# Shaping a minibinder for arsenate reductase

The target is arsenate reductase from Corynebacterium.

Target sequence: MGSTVTIYHNADCSKSRAALAYLAEHAPDREVIVVNYLDTPPSKSKLAELIRRGGMGAHDLIRTGEAWYRKLALDETMSDDDLCAAMAQHPILIQRPIIETDSGVVIARPITKIAEVL

Starting binder sequence: MRRSLYRLYLTLDDGRPVYFPGYRFESRSPERALRDVRETAAAIAPVLARRGLRVRDANAVLE

Predicted structure:
Amino acid sequence: MGSTVTIYHNADCSKSRAALAYLAEHAPDREVIVVNYLDTPPSKSKLAELIRRGGMGAHDLIRTGEAWYRKLALDETMSDDDLCAAMAQHPILIQRPIIETDSGVVIARPITKIAEVL
Amino acid sequence: MRRSLYRLYLTLDDGRPVYFPGYRFESRSPERALRDVRETAAAIAPVLARRGLRVRDANAVLE
Repeated sequence: MGSTVTIYHNADCSKSRAALAYLAEHAPDREVIVVNYLDTPPSKSKLAELIRRGGMGAHDLIRTGEAWYRKLALDETMSDDDLCAAMAQHPILIQRPIIETDSGVVIARPITKIAEVL
Repeated sequence: MRRSLYRLYLTLDDGRPVYFPGYRFESRSPERALRDVRETAAAIAPVLARRGLRVRDANAVLE
């Protein structure tokens, strides 16, 4: 079975657009699922799964420059559970692009990290 | 709210249709799906052009 590549993306983000181009160039035969995470946000449990499979902590997935980060007084000492809940309720907080395959999960920063999970 | 899957459907500069079955879009509405499809097509258009596929338009087709 050919593996699916899921990209969690925001078209306003240059890195997210670059990740789409990278997939088209380097993985043209893969089935790609495109998720606009602002419109169809991942659940708290899905975020926890992505973090676990990516070998990261929840704070690694947060855009700390967003207004909601300050409004909720988030910081790196908070539990993964609380941080995933915040991201699920305020998806603008989610770092992008995220690439998920059956091999693993990466944040494609730099874009060449996509190769690690293809 | 129900989420449906949409496929990418391309029309080339010469009018030929290309059904692009390798891409799926999770979306809550056809309007959002169309936006997502067009944004994706724009992002990949330079790669497609290098392969001789010059995209004129992109539409979402409900799976």

Every structure and effect described here is a computed prediction, not a measurement.

## The paired strand and the neighbouring helix

True or false: Arg24Ile and Phe25Glu in the binder's third strand, with Arg35Asn in its helix, would boost affinity for the target?

Prediction: False; computed affinity falls steeply. In the starting binder, Arg24 pairs its backbone with target Val32 and Val34 and forms a salt bridge with target Glu31. Binder Phe25 rests against target Val34, and binder Arg35 pairs with target Asp39. The variant cannot be placed reliably on the target, so its contacts are unknown. Losing salt bridges while putting a charge beside a valine may be responsible, but no single replacement can be blamed. The starting design remains the running best.

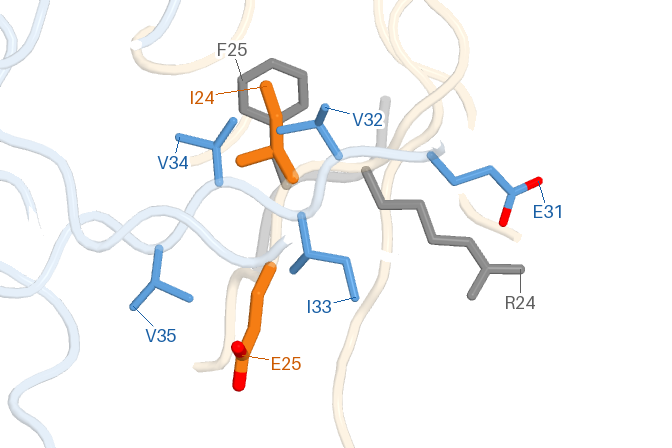
Arg24Ile and Phe25Glu, with old side chains in gray, new ones in orange, and target residues Glu31 through Val35 in blue. Throughout, dashed lines are the polar contacts of just the one model drawn; the text goes by what most predictions agree on, which may be fewer bonds.

Glu39Asn, in the binder's helix, would impair recognition of the target. True?

Prediction: Not true; recognition is expected to improve. Both side chains lie against target Ala11. Elsewhere, binder Arg3 and Glu26 gain hydrogen bonds to target Thr40, while binder Asp36 loses its hydrogen bond to target Asn36 but also its closeness to the like-charged target Asp39. Shedding a negative charge may help the helix settle beside this acidic loop. Asn39 is carried forward.

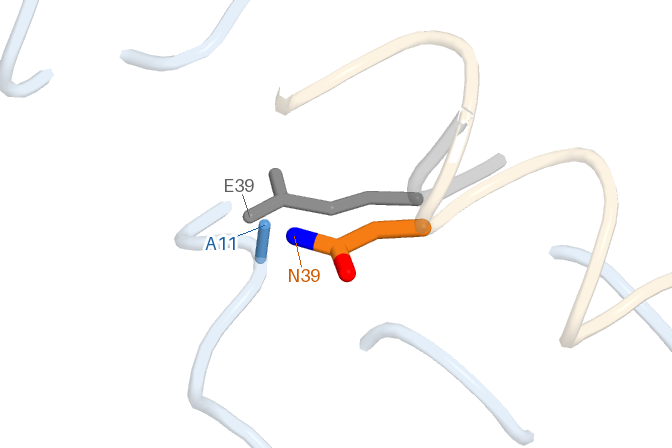
Glu39Asn beside target Ala11.

Would Tyr23Trp and Ser27Ala in the binder's third strand, with Val55Thr in a loop, disrupt binding?

Prediction: No, they enhance modelled binding. Binder Tyr23 meets only target Val32, whereas tryptophan also reaches Leu20, Leu23, Ala24 and Val34, a nonpolar patch spanning the target's helix and strand. Binder Ala27 gives up serine's hydrogen bond to target Asp39, and position 55 makes no lasting contact in either form. The broader ring, burying more hydrophobic surface, is the likeliest cause, although this variant does not isolate it. All three replacements join the running best.

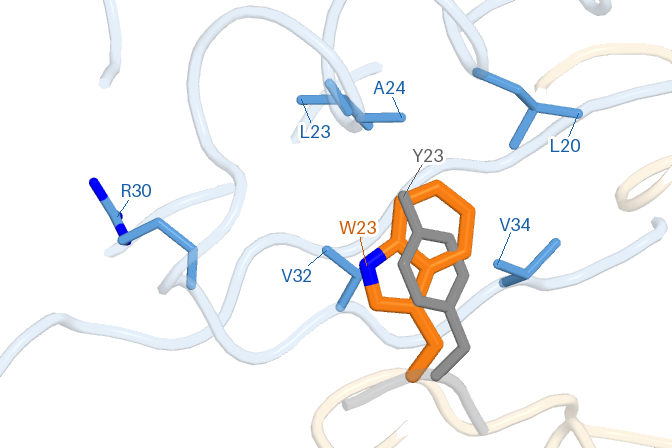
Tyr23Trp among target Leu20, Leu23, Ala24, Arg30, Val32 and Val34.

True or false: Glu26Gln, on the same binder strand, would raise affinity?

Prediction: False; computed affinity stays about level. Like glutamate, glutamine pairs its backbone with target Val34, lies against target Val35 and Thr40, and hydrogen-bonds to that threonine. These interactions appear to need no charge. The running best keeps Glu26.

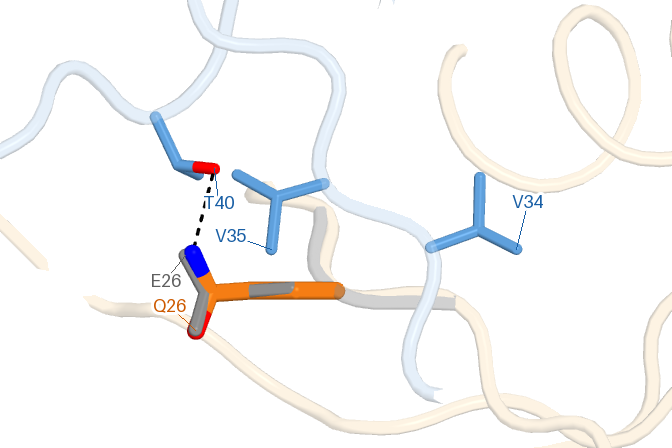
Glu26Gln with target Val34, Val35 and Thr40.

## The binder's strands, behind and at the interface

Thr11Ile, in the binder's first strand, would weaken recognition. Is that so?

Prediction: It is not; modelled recognition improves. Neither residue stays in touch with the target, so the contacts do not explain the gain. Isoleucine suits strands and might steady the binder's own fold, but that is conjecture. Ile11 is carried forward.

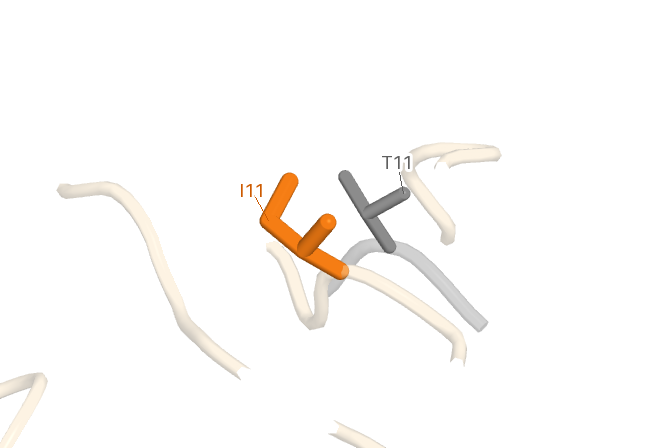
Thr11Ile, with no target residue close enough to be drawn.

With Ile11 in place, would Glu26Gln disrupt binding?

Prediction: No, modelled binding looks undisturbed. Glutamine again reproduces glutamate's contacts with target Val34, Val35 and Thr40. Agreement in both backgrounds supports the inference that this site is indifferent to the charge. Glu26 stays.

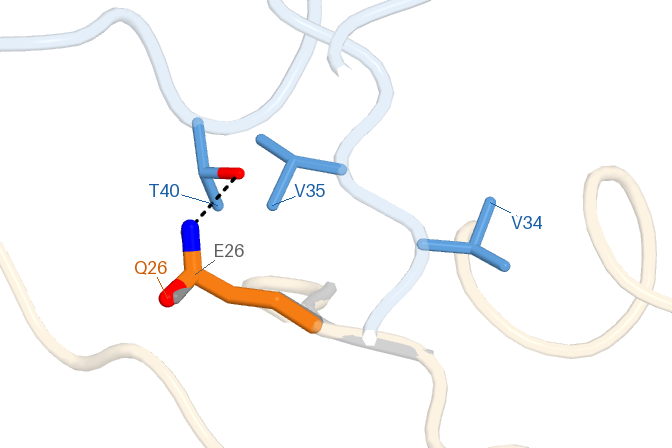
Glu26Gln alongside target Val34, Val35 and Thr40.

## Along the binder's helix

True or false: Asn39Tyr would boost the binder's affinity?

Prediction: False; expected affinity hardly moves. Asparagine meets only target Ala11. Tyrosine adds target His9, Ser16, Arg17 and Leu20, and hydrogen-bonds to the backbone of target Cys13. A wider footprint need not pay, perhaps because covering polar groups means stripping away their water. Tyrosine's tie with asparagine also fits the idea that losing glutamate's charge is what matters here. Asn39 is retained.

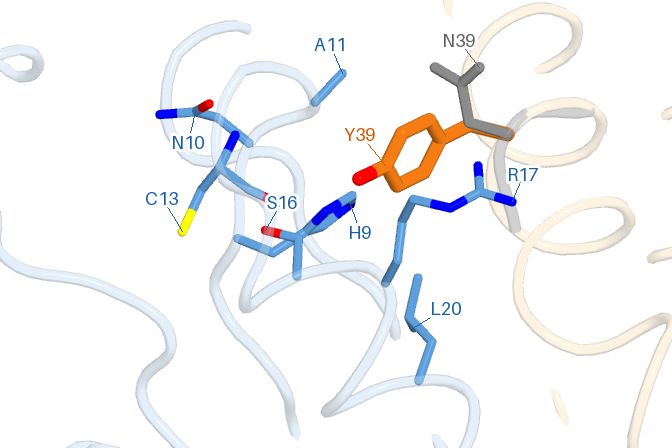
Asn39Tyr among target His9, Ala11, Cys13, Ser16, Arg17 and Leu20.

Asp36Leu, a turn earlier in the binder's helix, would impair recognition. True?

Prediction: Not true; computed recognition holds steady. Aspartate hydrogen-bonds to target His9, while leucine leans on target Val34 and Asn36 instead. Binder Arg28 also loses a backbone hydrogen bond to target Asp39. The new packing may roughly repay the lost polar interactions. The running best keeps Asp36.

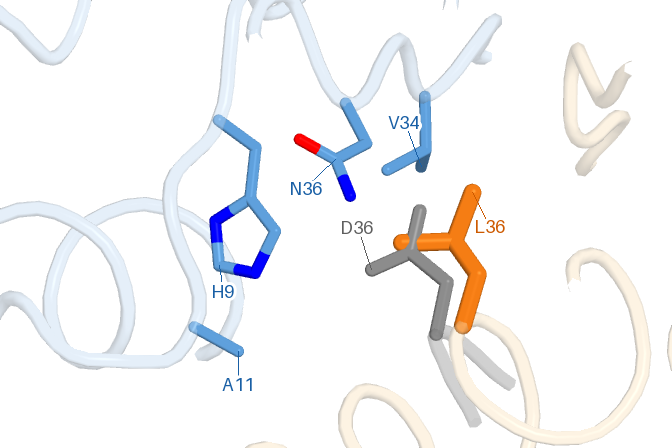
Asp36Leu near target His9, Ala11, Val34 and Asn36.

Would Arg32Asp, a charge reversal early in the binder's helix, disrupt binding?

Prediction: No, binding is expected to be much the same. Arginine's salt bridge with target Asp39 gives way to an acid facing an acid, normally a poor exchange. However, binder Arg35 now bridges to that same aspartate, which may cushion the loss. Arg32 stays.

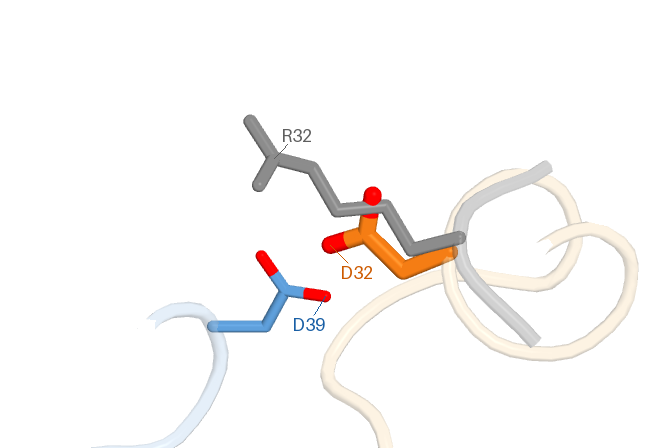
Arg32Asp beside target Asp39.

True or false: Arg35Met, a turn further along, would increase affinity?

Prediction: False; modelled affinity is essentially unchanged. Although binder Arg35 pairs with target Asp39 in the starting design, it has no regular partner on the target in the running best, and methionine finds none either. With binder Arg32 serving that aspartate, this charge seems dispensable. The replacement is not kept.

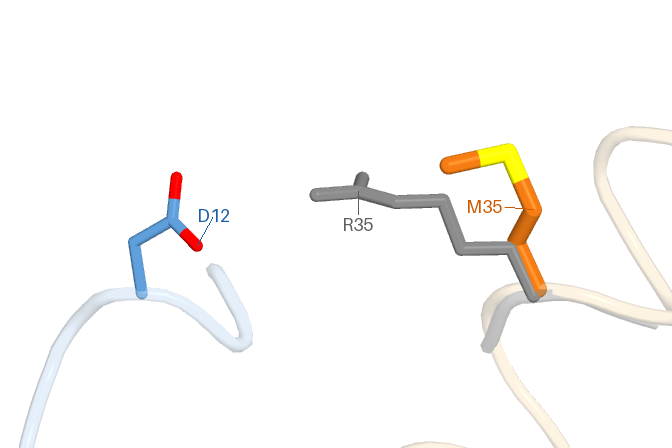
Arg35Met with target Asp12.

Val47Leu, toward the far end of the binder's helix, would impair recognition. True?

Prediction: True, computed recognition suffers. Valine nestles against Ala21, Ala24 and Glu25 of the target's helix. Leucine loses the Ala21 contact, and binder Ala43 and Ile44 both part from target Leu20, although binder Asn39 picks up target Arg17. The longer side chain probably shifts helices that otherwise fit closely over small alanines. Val47 is retained.

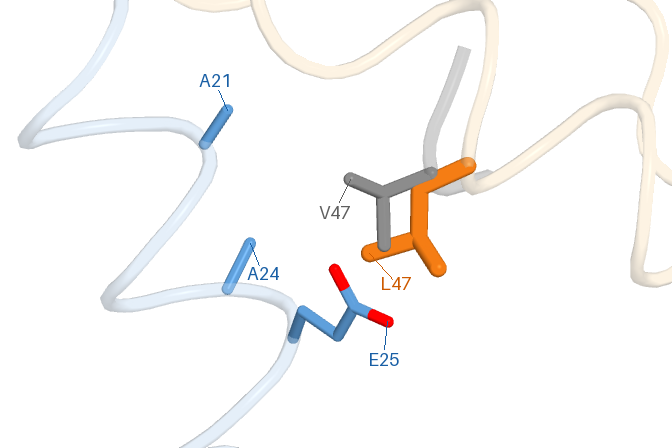
Val47Leu opposite target Ala21, Ala24 and Glu25.

## The strand face and the rim of the interface

Would Phe25Asn, in the binder's third strand, disrupt binding?

Prediction: No, modelled binding is about as strong as before. Asparagine still lies against target Val34, so an aromatic ring seems unnecessary. Nearby contacts rearrange: binder Asp36 switches its hydrogen bond from target His9 to target Asn36, and binder Arg28 loses a backbone hydrogen bond to target Asp39. The running best keeps Phe25.

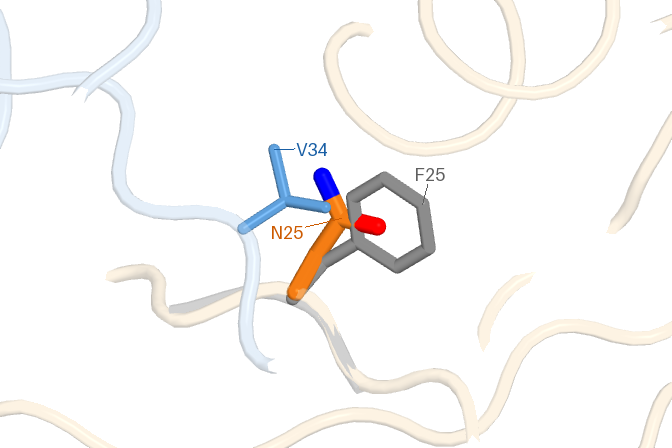
Phe25Asn next to target Val34.

True or false: Arg3Leu in a binder loop, with Asp36His and Arg51Pro in the helix, would boost affinity?

Prediction: False; expected affinity drops sharply. Binder Leu3 still touches target Thr40 but cannot make arginine's hydrogen bonds to the target backbone at Thr40 and Pro41. Binder His36 hydrogen-bonds to target Asp39 in place of His9. Binder Pro51 loses arginine's bond to the backbone of target Glu25, and neighbouring Arg50 loses its salt bridge to that glutamate. Proline may distort the helix while both ends of the interface lose polar anchors, but the individual effects cannot be separated. None is carried forward.

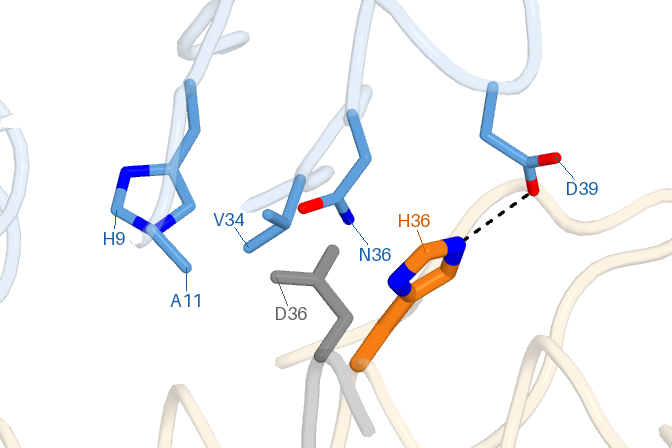
Asp36His among target His9, Ala11, Val34, Asn36 and Asp39.

Glu26Asp in the binder's third strand, with Asp36Thr and Thr40Ile in its helix, would harm recognition. Is that so?

Prediction: It is; modelled recognition is greatly impaired. Binder Asp26 keeps hydrogen bonds to target Val34 and Thr40 and adds one to the backbone of target Asn36, but lacks glutamate's packing against target Val35 and Thr40. Binder Thr36 bonds to target Asn36 instead of His9, and binder Ile40 adds target Val34 to threonine's contact with target Leu20. Meanwhile, binder Arg3 and Arg28 lose hydrogen bonds to the target loop running from Asp39 to Pro41. A looser hold on that loop may outweigh the local gains, though which replacement causes it is unresolved. The running best stands.

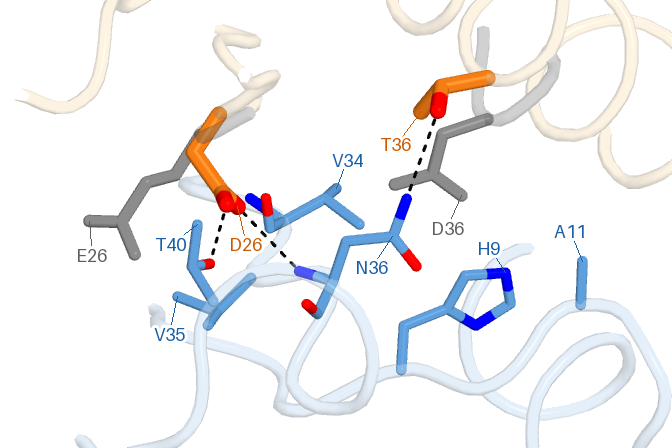
Glu26Asp and Asp36Thr with target His9, Ala11, Val34, Val35, Asn36 and Thr40.

Would Arg50Met, near the end of the binder's helix, disrupt binding?

Prediction: No, computed binding scarcely changes. Arginine forms a salt bridge with target Glu25, which methionine merely grazes. Ion pairs at an interface's rim often contribute little because water competes for both partners, and that may apply here. Arg50 stays.

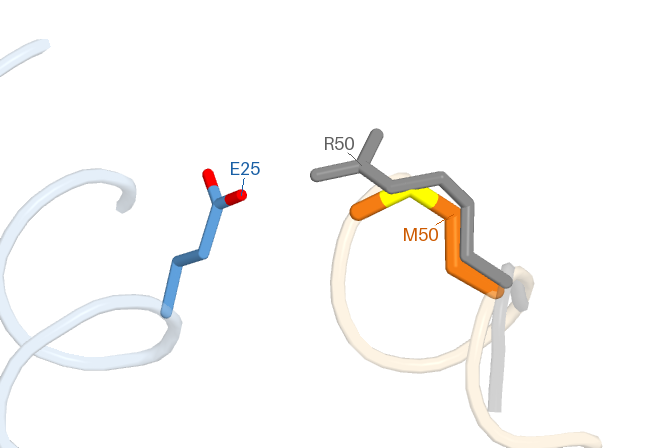
Arg50Met beside target Glu25.

True or false: Trp23Ser, in the binder's third strand, would raise affinity?

Prediction: False; modelled affinity goes down by a wide margin. Tryptophan covers target Leu20, Leu23, Ala24, Val32 and Val34, whereas serine only brushes Val32. Binder Arg3 and Glu26 also lose hydrogen bonds to target Thr40, and new polar contacts from binder Arg35 and Asp36 do not make up the difference. This lone replacement supports the inference that the hydrophobic patch needs a large side chain over it. Trp23 is retained.

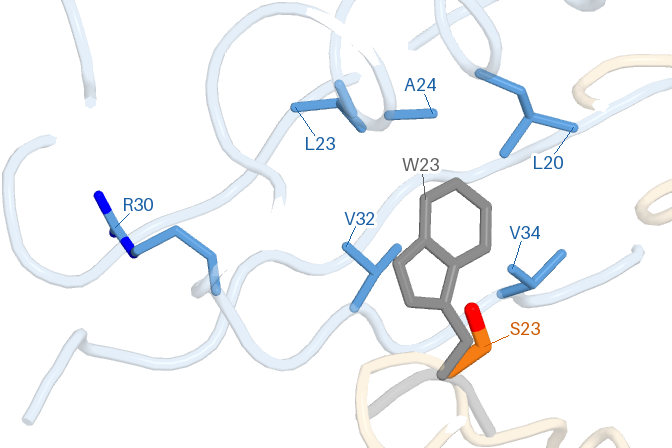
Trp23Ser among target Leu20, Leu23, Ala24, Arg30, Val32 and Val34.

## The whole interface

The overall best design carries Thr11Ile, Tyr23Trp, Ser27Ala, Glu39Asn and Val55Thr. It is predicted to bind far better than the start, with a confidently modelled interface.

Final binder sequence: MRRSLYRLYLILDDGRPVYFPGWRFEARSPERALRDVRNTAAAIAPVLARRGLRTRDANAVLE

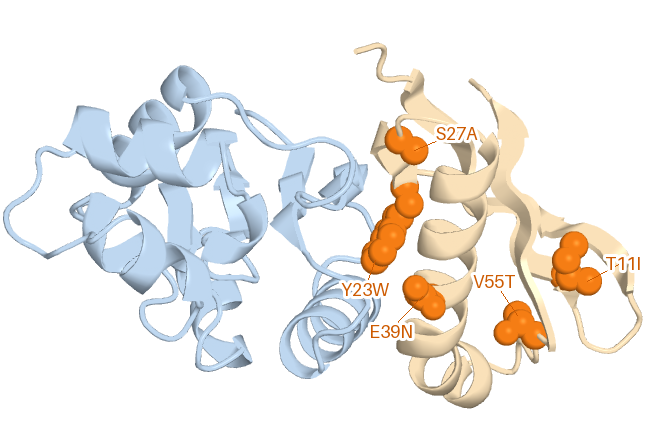
The whole final complex, with the target in pale blue, the binder in pale orange, and side chains that differ from the start as orange spheres.

What, then, does this target want? The predictions favor a binder whose residues 22, 24 and 26 pair backbone to backbone with target Val32 and Val34, with a large aromatic side chain, tryptophan, at binder position 23. Alongside, binder Thr40, Ala43, Ile44 and a compact Val47 fit against the target's helix. Binder Arg3, Arg28 and either glutamate or glutamine at 26 hold the target loop around Thr40. The predictions also favor a neutral residue over glutamate at binder position 39, and isoleucine at 11, away from the interface.

Binder positions 25, 32, 35, 36 and 50 each tolerate the single replacement tried. The predictions disfavor a small polar residue at 23, the longer leucine at 47, and the combined replacements that strip the strand of Arg24 and Phe25 or cost Arg3 its hydrogen bonds to the target's backbone.